# Fitting a nanobody to a bacterial acetyltransferase

This site poses two chemical problems at once. Its helices present greasy side chains that a partner can cover, while a neighbouring strand offers backbone groups that take hydrogen bonds only in the right geometry. The target is ribosomal-protein-serine acetyltransferase from Bacillales, possibly just one domain of it, and the binder is a nanobody. Every structure and binding effect here is a computed prediction, with no experiment behind it.

Target sequence: MSENAQGNGIITKCIQSLTRYLFDEMKLNRIEIQCAAGNTKSIKVPERLGFTAEGIKKDGQWLHDHYEDIVIYSLLEKDWRKMFGNL

Starting nanobody: QVQLQESGGGLVQAGGSLRLSCAASGSLFRLLDVGWYRQAPGKEREQVAGISSGGTPNYADSVKGRFTISRDNDTVYLQMNSLKPEDTAVYYCAARFYFGFLGHLQLIYWGQGTQVTVSS

Here is the predicted structure of the unmutated complex.
């Protein structure tokens, strides 16, 4: 199994568990995920988990030798609960 | 039930000092990178300082030498010295989880903010 495929599956599961903890135990209302815009594998994680893209922070992160645009995703507790309340 | 709880804001004269605190319950907080951000009216929110889970600080150029960020297990502090009217803003704490190689995917949650007002 490739490192990228294994890593993305593990990351998705970690974020799923963390999101439940943040909404159920810490009682947060809203969380964000931020990803480099050019990283197509990373942006699939918030998309698979029901996050909504809210905008782009231009040149939002320095990455070794250049700036990267950052996509900002958000998830509200009530929308997360609606999506998983039938499962 | 506790998001990040900022405290320590207020009114202070130019040249004065304030100490902000960002607290959260739970053992996960010590594992997170935490940043202080500020937003003045009509301006975009900007990071002024951050501290890694291992305790390594970083600062925006505008506050270097005047602000010091530090942490213990449950709390991150921002000591603000030599305050100027331009430091007036709502200050926010944010905690970050990093995922993926080089941290190119981050999960973030924010506190509600504390007002800092520096009078001349």
């Amino acid at each position: 199994m490739s490192e990228n495929a294994q890593g993305n599956g593990i990351i998705t599961k970690c974020i799923q568990s963390l999101t439940r903890y943040l909404f159920d135990e810490m009682k947060l209302n809203r969380i964000e995920i931020q990803c480099a815009a050019g990283n197509t594998k990373s942006i699939k994680v918030p998309e698979r988990l029901g996050f909504t893209a809210e905008g782009i922070k231009k040149d939002g992160q320095w990455l070794h030798d250049h700036y990267e645009d950052i996509v900002i995703y958000s998830l509200l507790e009530k929308d997360w609960r609606k999506m998983f309340g039938n499962l | 039930q506790v998001q990040l709880q900022e405290s320590g804001g207020g009114l202070v004269q130019a040249g004065g000092s304030l100490r902000l605190s960002c607290a959260a319950s739970g053992s996960l907080f010590r594992l997170l990178d935490v940043g202080w951000y500020r937003q003045a009216p009509g301006k975009e929110r900007e990071q002024v300082a951050g501290i890694s889970s291992g305790g390594t600080p970083n600062y925006a150029d505008s506050v270097k030498g005047r602000f010091t960020i530090s942490r213990d297990n449950d709390t991150v502090y921002l000591q603000m010295n030599s305050l100027k009217p331009e430091d007036t803003a709502v200050y926010y704490c944010a905690a970050r989880f990093y995922f993926g190689f080089l941290g190119h995917l981050q999960l973030i949650y924010w506190g509600q903010g504390t007002q800092v007002t520096v009078s001349s």

Residues are numbered sequentially along each chain, not by an antibody scheme. Each design adds binder mutations to the template, meaning the best design so far.

## 1. L105G and I108Q

In the binder's CDR3 loop, L105 sits against target I15, I33, C35, S42 and V45, while I108 touches target Q34 and pairs its backbone with target E32. Is the L105G/I108Q design predicted to bind more tightly or more loosely than the template?

Far more loosely, and no reliable pose emerges. Glycine probably leaves a hydrophobic pocket empty, though I108Q may share the blame.

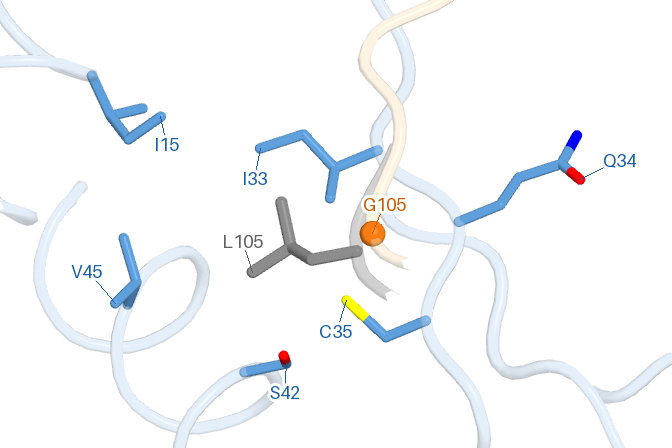
L105G beside target I15, I33, C35 and V45, with the old side chain in gray, the new in orange and target residues in blue. Throughout, dashed lines are the polar contacts of just the one model drawn; the text follows the consensus of the predictions, so the two can differ.

## 2. F97G and H104N

In CDR3, F97 rests on target L18. H104 hydrogen-bonds to target N39 and S42, and through its backbone to target A36. If only predicted improvements are worth making, do F97G and H104N qualify?

They don't; predicted binding drops steeply. The binder cannot be placed with confidence, perhaps because both mutations strip away ring surface.

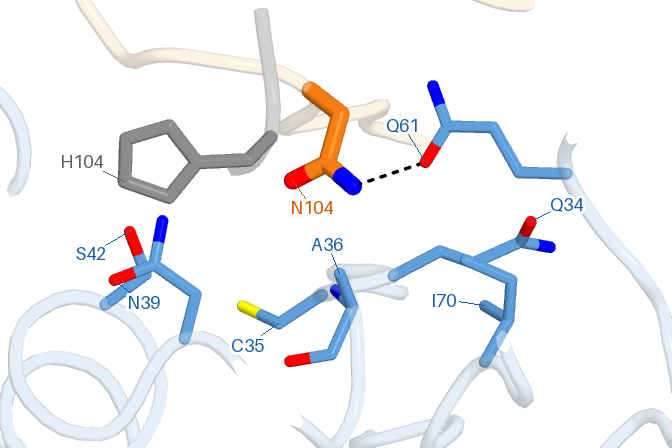
H104N near target A36, N39 and S42.

## 3. H104Y and L105F

Suppose someone claims that H104Y and L105F improve predicted binding. They replace the histidine bonded to target N39 and S42 and the leucine in the pocket by target I33. Should we agree?

Yes, this design is predicted to bind better, and it becomes the template. Y104 keeps the backbone bond to target A36 and lies against target Q34, C35, Q61 and I70. F105 retains the leucine's contacts and adds target P46. Binder F101 and L102 now reach target I11, and the L102 backbone bonds to target N39. The larger rings plausibly fill the site and settle the loop, though their shares cannot be separated.

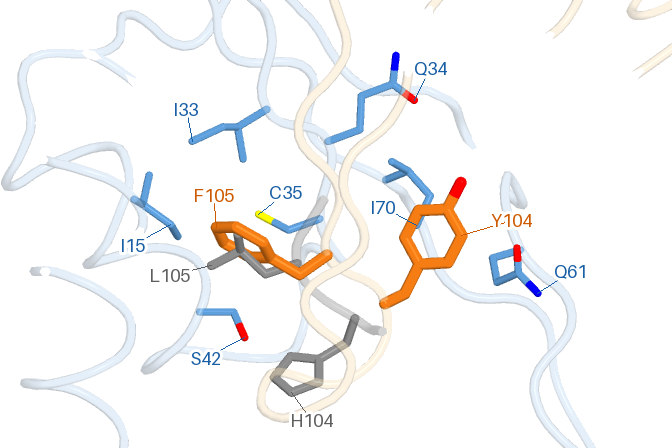
H104Y and L105F among target I15, I33, C35, Q61 and I70.

## 4. G54R and F101E

G54 in CDR2 has no lasting contact with the target, and F101 in CDR3 leans on target I11. Do G54R and F101E help or hurt predicted binding?

They help, and both are carried forward. R54 makes no stable contact either, and E101 only grazes target I11, so the contacts do not explain the gain.

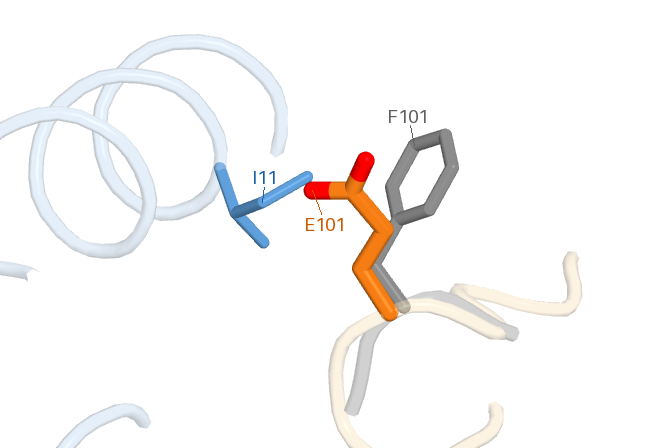
F101E next to target I11.

## 5. L28I and L32A

In CDR1, binder L28 touches target Y21, while binder L32 has no regular partner on the target. Is complex formation predicted to be favoured or disfavoured by L28I and L32A?

Favoured, so the template takes both. I28 touches target L18 and M26 as well as Y21, while A32 stays out of contact. Isoleucine's branching may suit this greasy patch, although an indirect effect of L32A is possible.

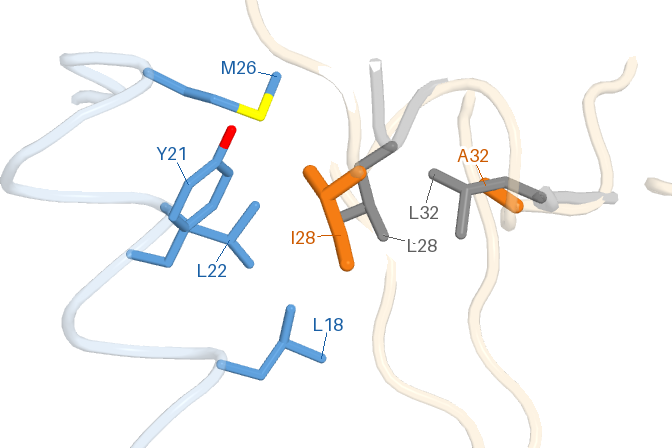
L28I and L32A, shown with target L18, Y21, L22 and M26.

## 6. Y104M and F105L

In the template, Y104 touches target C35, Q61 and I70 and hydrogen-bonds to Q61 and A36. F105 fills the pocket between target I15, I33 and P46. Do Y104M and F105L make the predicted grip tighter or looser?

Looser. M104 touches only target N39, L105 falls short of target P46, and binder L102 loses target I11 and its backbone bonds to target N39 and S42. The two rings seem to brace the neighbouring loop.

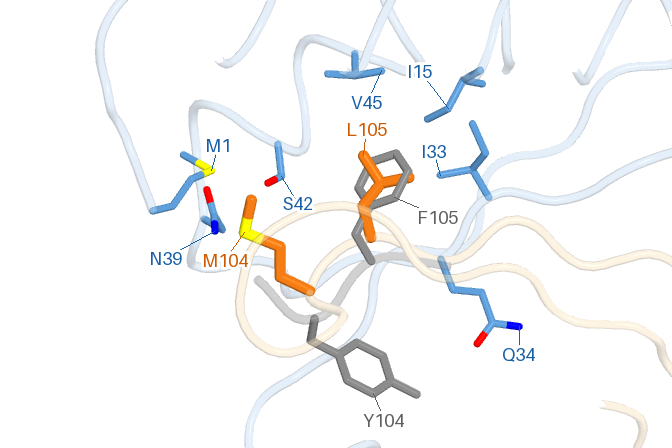
Y104M and F105L with target I15, I33, N39, S42 and V45.

## 7. F97Y and L107P

Binder F97 contacts target L18, and L107 in CDR3 nestles among target L18, L22, I31 and I33. On a budget reserved for predicted gains, do F97Y and L107P earn a place?

No; predicted binding falls sharply, with no trustworthy pose. Proline lacks both leucine's reach and a backbone NH, so it may disrupt the segment that pairs with the target strand. The effect of F97Y alone is unknown.

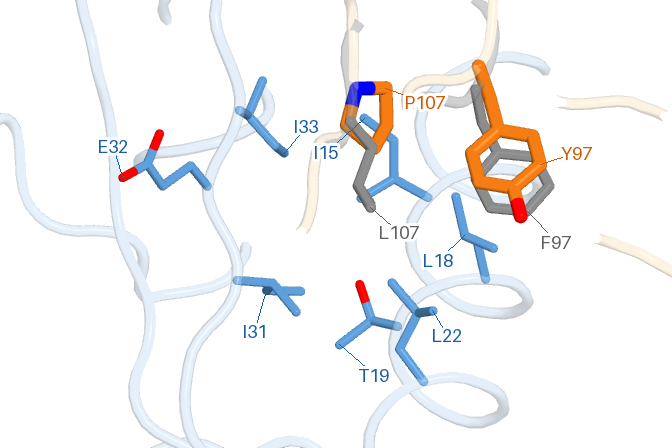
F97Y and L107P near target L18, L22, I31 and I33.

## 8. G26L and L107K

G26 in CDR1 just brushes target Y21, and binder L107 occupies the hollow by target L22 and I31. Would a claim that G26L and L107K give a better predicted binder hold up?

It would not; the design fares much worse and finds no convincing pose. Burying lysine's charge among hydrocarbons is a likely cost, though G26L could also strain CDR1.

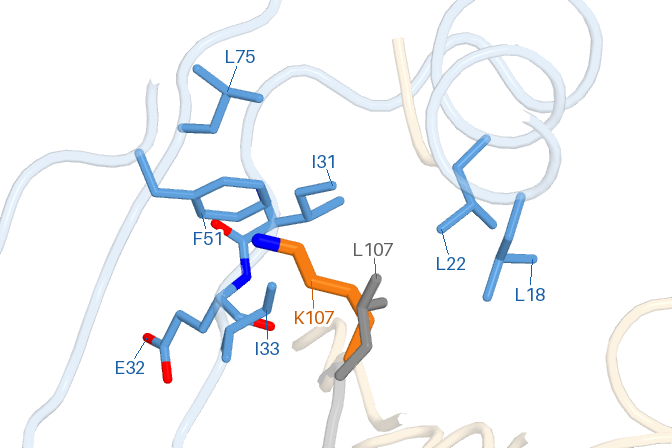
L107K overlaid on the template's pose, with target L18, L22, I31 and I33.

## 9. F99Y and Y109A

In CDR3, F99 covers target I15 and L18, and Y109 covers target L22, M26 and L28. Are F99Y and Y109A expected to hurt or help binding?

They hurt the prediction badly. Y99 keeps its partners and adds target C14, but A109 barely reaches target L28. Binder L102 also loses contacts, and new ones between binder Q3 and target M26 do not compensate. The missing ring at 109 is the likelier cause.

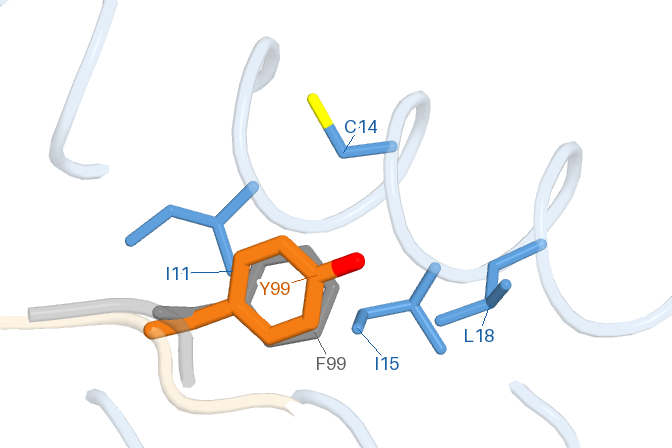
F99Y beside target I11, C14, I15 and L18.

## 10. F97W and L102P

Binder F97 meets target L18. L102 in CDR3 touches target I11 and V45, with backbone bonds to target N39 and S42. Do F97W and L102P favour or disfavour the modelled complex?

They strongly disfavour it. W97 adds target L22, but P102 comes away from the target, and binder Y104 loses target C35 and Q61. Losing leucine's packing and backbone bonds probably outweighs anything the larger ring offers.

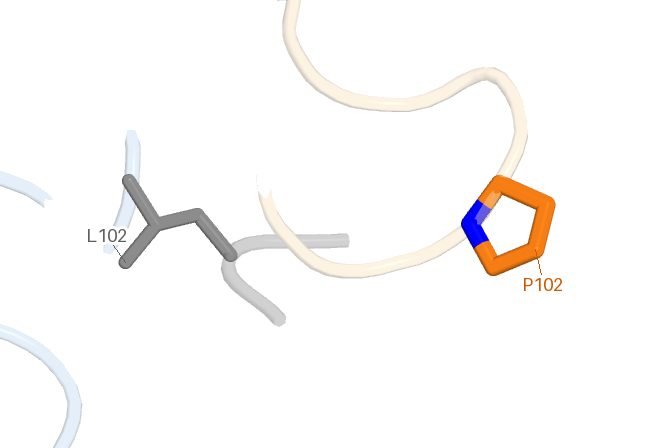
L102P, with the old binder overlaid on the new pose and no target residue close enough to draw.

## 11. L107V and Y109E

Binder L107 and Y109 together cover target L18, L22, M26, L28, I31 and I33. With L107V and Y109E, is predicted binding tighter or looser?

Much looser, and the pose is uncertain. Valine may be too short for the hollow, and glutamate puts a charge on a greasy patch; either could be responsible.

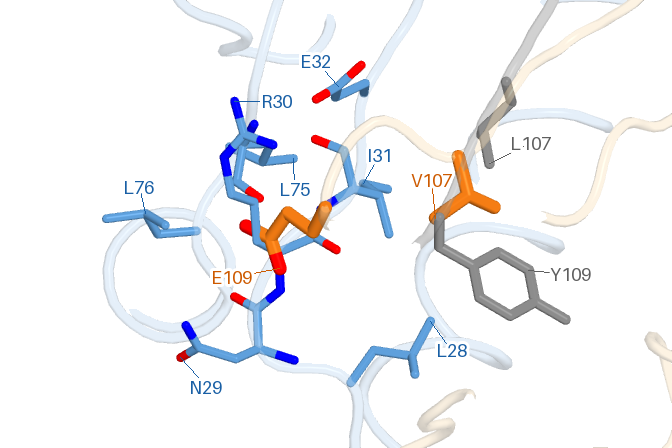
L107V and Y109E overlaid on the template's pose, near target L28, R30, I31 and E32.

## 12. L102K and L107Y

Binder L102 rests on target I11 and V45, and L107 on target L18, L22, I31 and I33. Do L102K and L107Y clear the bar of improved predicted binding?

They miss it by a wide margin. Y107 keeps leucine's contacts and hydrogen-bonds to target T19 and the I15 backbone. However, K102 loses its hold, binder I28 leaves target L18, and binder Y104 leaves target C35. Lysine may suit its nonpolar surroundings poorly, or tyrosine's bulk may shift the binder.

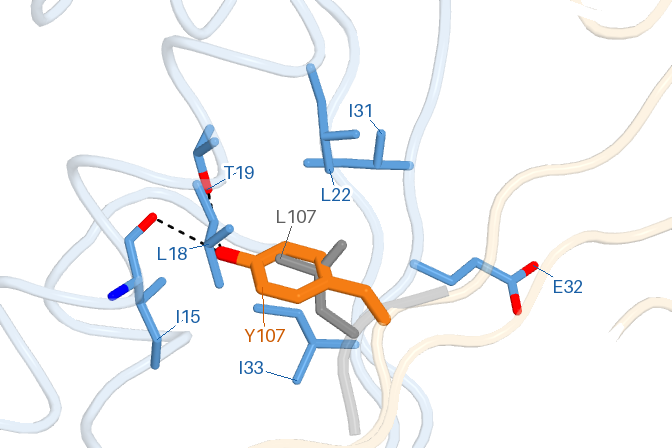
L107Y among target I15, L18, T19, L22, I31 and I33.

## 13. I28L and Y104H

Binder I28 spans target L18, Y21 and M26, and Y104 lies on target C35, Q61 and I70. Is it fair to claim that I28L and Y104H, both returns to starting residues, improve predicted binding?

No, predicted binding is far worse. Binder L28 touches only target Y21, and H104 only bonds to target N39. Binder F99 and L102 lose contacts too. This supports the value of I28 and Y104 as a pair without isolating either.

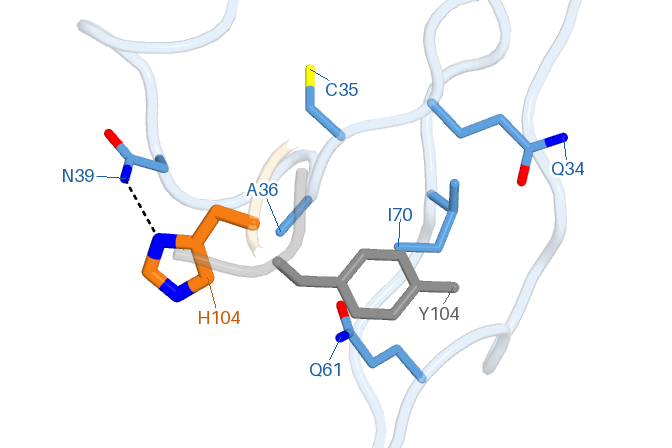
Y104H near target C35, A36, N39, Q61 and I70.

## 14. S52T and F105M

S52 in CDR2 makes no persistent target contact, while binder F105 reaches across its pocket from target I15 to P46. Do S52T and F105M help or hurt in the prediction?

They hurt. T52 remains out of contact, M105 misses target I15 and P46, and binder L102 again loses its backbone bonds. A flexible chain probably fills this pocket less well than a ring.

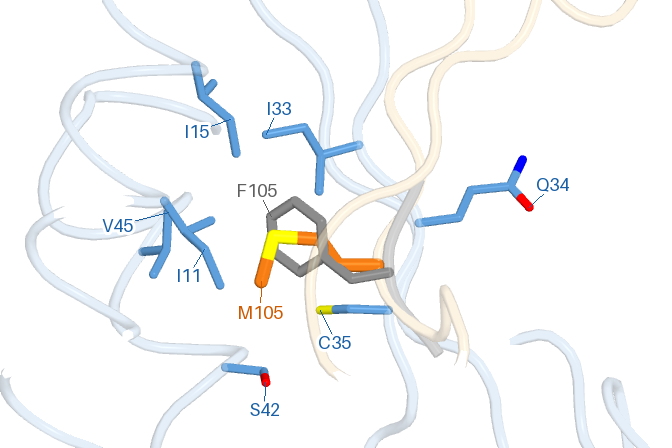
F105M amid target I15, I33, C35, S42 and V45.

## 15. E101D and I108R

In the template, E101 touches target I11, while I108 lies on target Q34 and pairs its backbone with target E32. Is the complex predicted to form more or less readily with E101D and I108R?

Far less readily. R108 keeps the backbone bond and forms a salt bridge with target E32, but it gives up target Q34 and approaches the positive target K57. D101 loses target I11, and binder L102 slips too. Repulsion and lost packing may outweigh the salt bridge.

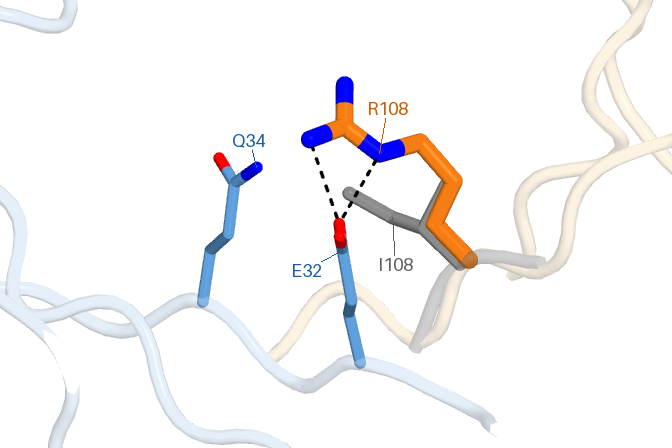
I108R beside target E32 and Q34.

## 16. F99G and F105P

Binder F99 covers target I15 and L18, and F105 occupies the pocket lined by target I33, C35 and P46. Do F99G and F105P tighten or loosen predicted binding?

They loosen it greatly. G99 has no stable contact, and P105 touches target I11, I15, S42 and V45 but leaves I33, C35 and P46. Binder L102 loses its backbone bonds as well. Removing both rings probably leaves too much hydrophobic surface uncovered.

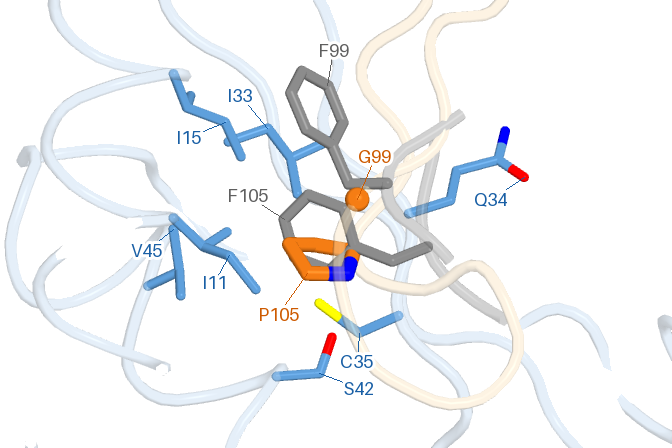
F99G and F105P with target I11, I15, I33, C35 and V45.

## What this target wants

The best is design 5, which carries L28I, L32A, G54R, F101E, H104Y and L105F. It is predicted to bind far better than the start, with a confidently modelled interface.

Its sequence: QVQLQESGGGLVQAGGSLRLSCAASGSIFRLADVGWYRQAPGKEREQVAGISSRGTPNYADSVKGRFTISRDNDTVYLQMNSLKPEDTAVYYCAARFYFGELGYFQLIYWGQGTQVTVSS

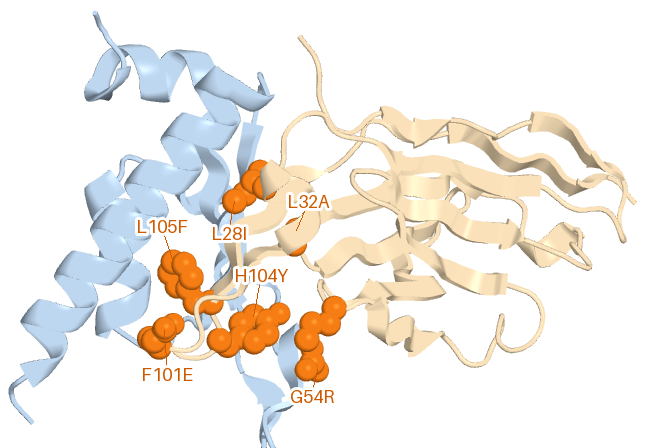
The whole final complex, with the target in pale blue, the binder in pale orange and side chains that differ from the start as orange spheres.

The predictions favour a CDR3 that runs along the target strand, with binder Y104, Q106 and I108 making backbone bonds to target A36, Q34 and E32. Around this spine they favour tyrosine at binder 104, against target Q61 and I70, and phenylalanine at 105, reaching from target I15 to P46. Leucine suits binder 107, in the hollow by target L22 and I31, and 102, whose backbone bonds to target N39 and S42. Binder F97, F99, Y109 and I28 cover the greasy surface from target I15 to L28.

Mutations came in pairs, so these preferences are inferences. The predictions argue against glycine, alanine, proline or charged side chains at the hydrophobic contacts, although the peripheral binder position 101 accepts glutamate. They also discourage accepting a new hydrogen bond or salt bridge when it comes with lost packing or a dislodged binder L102.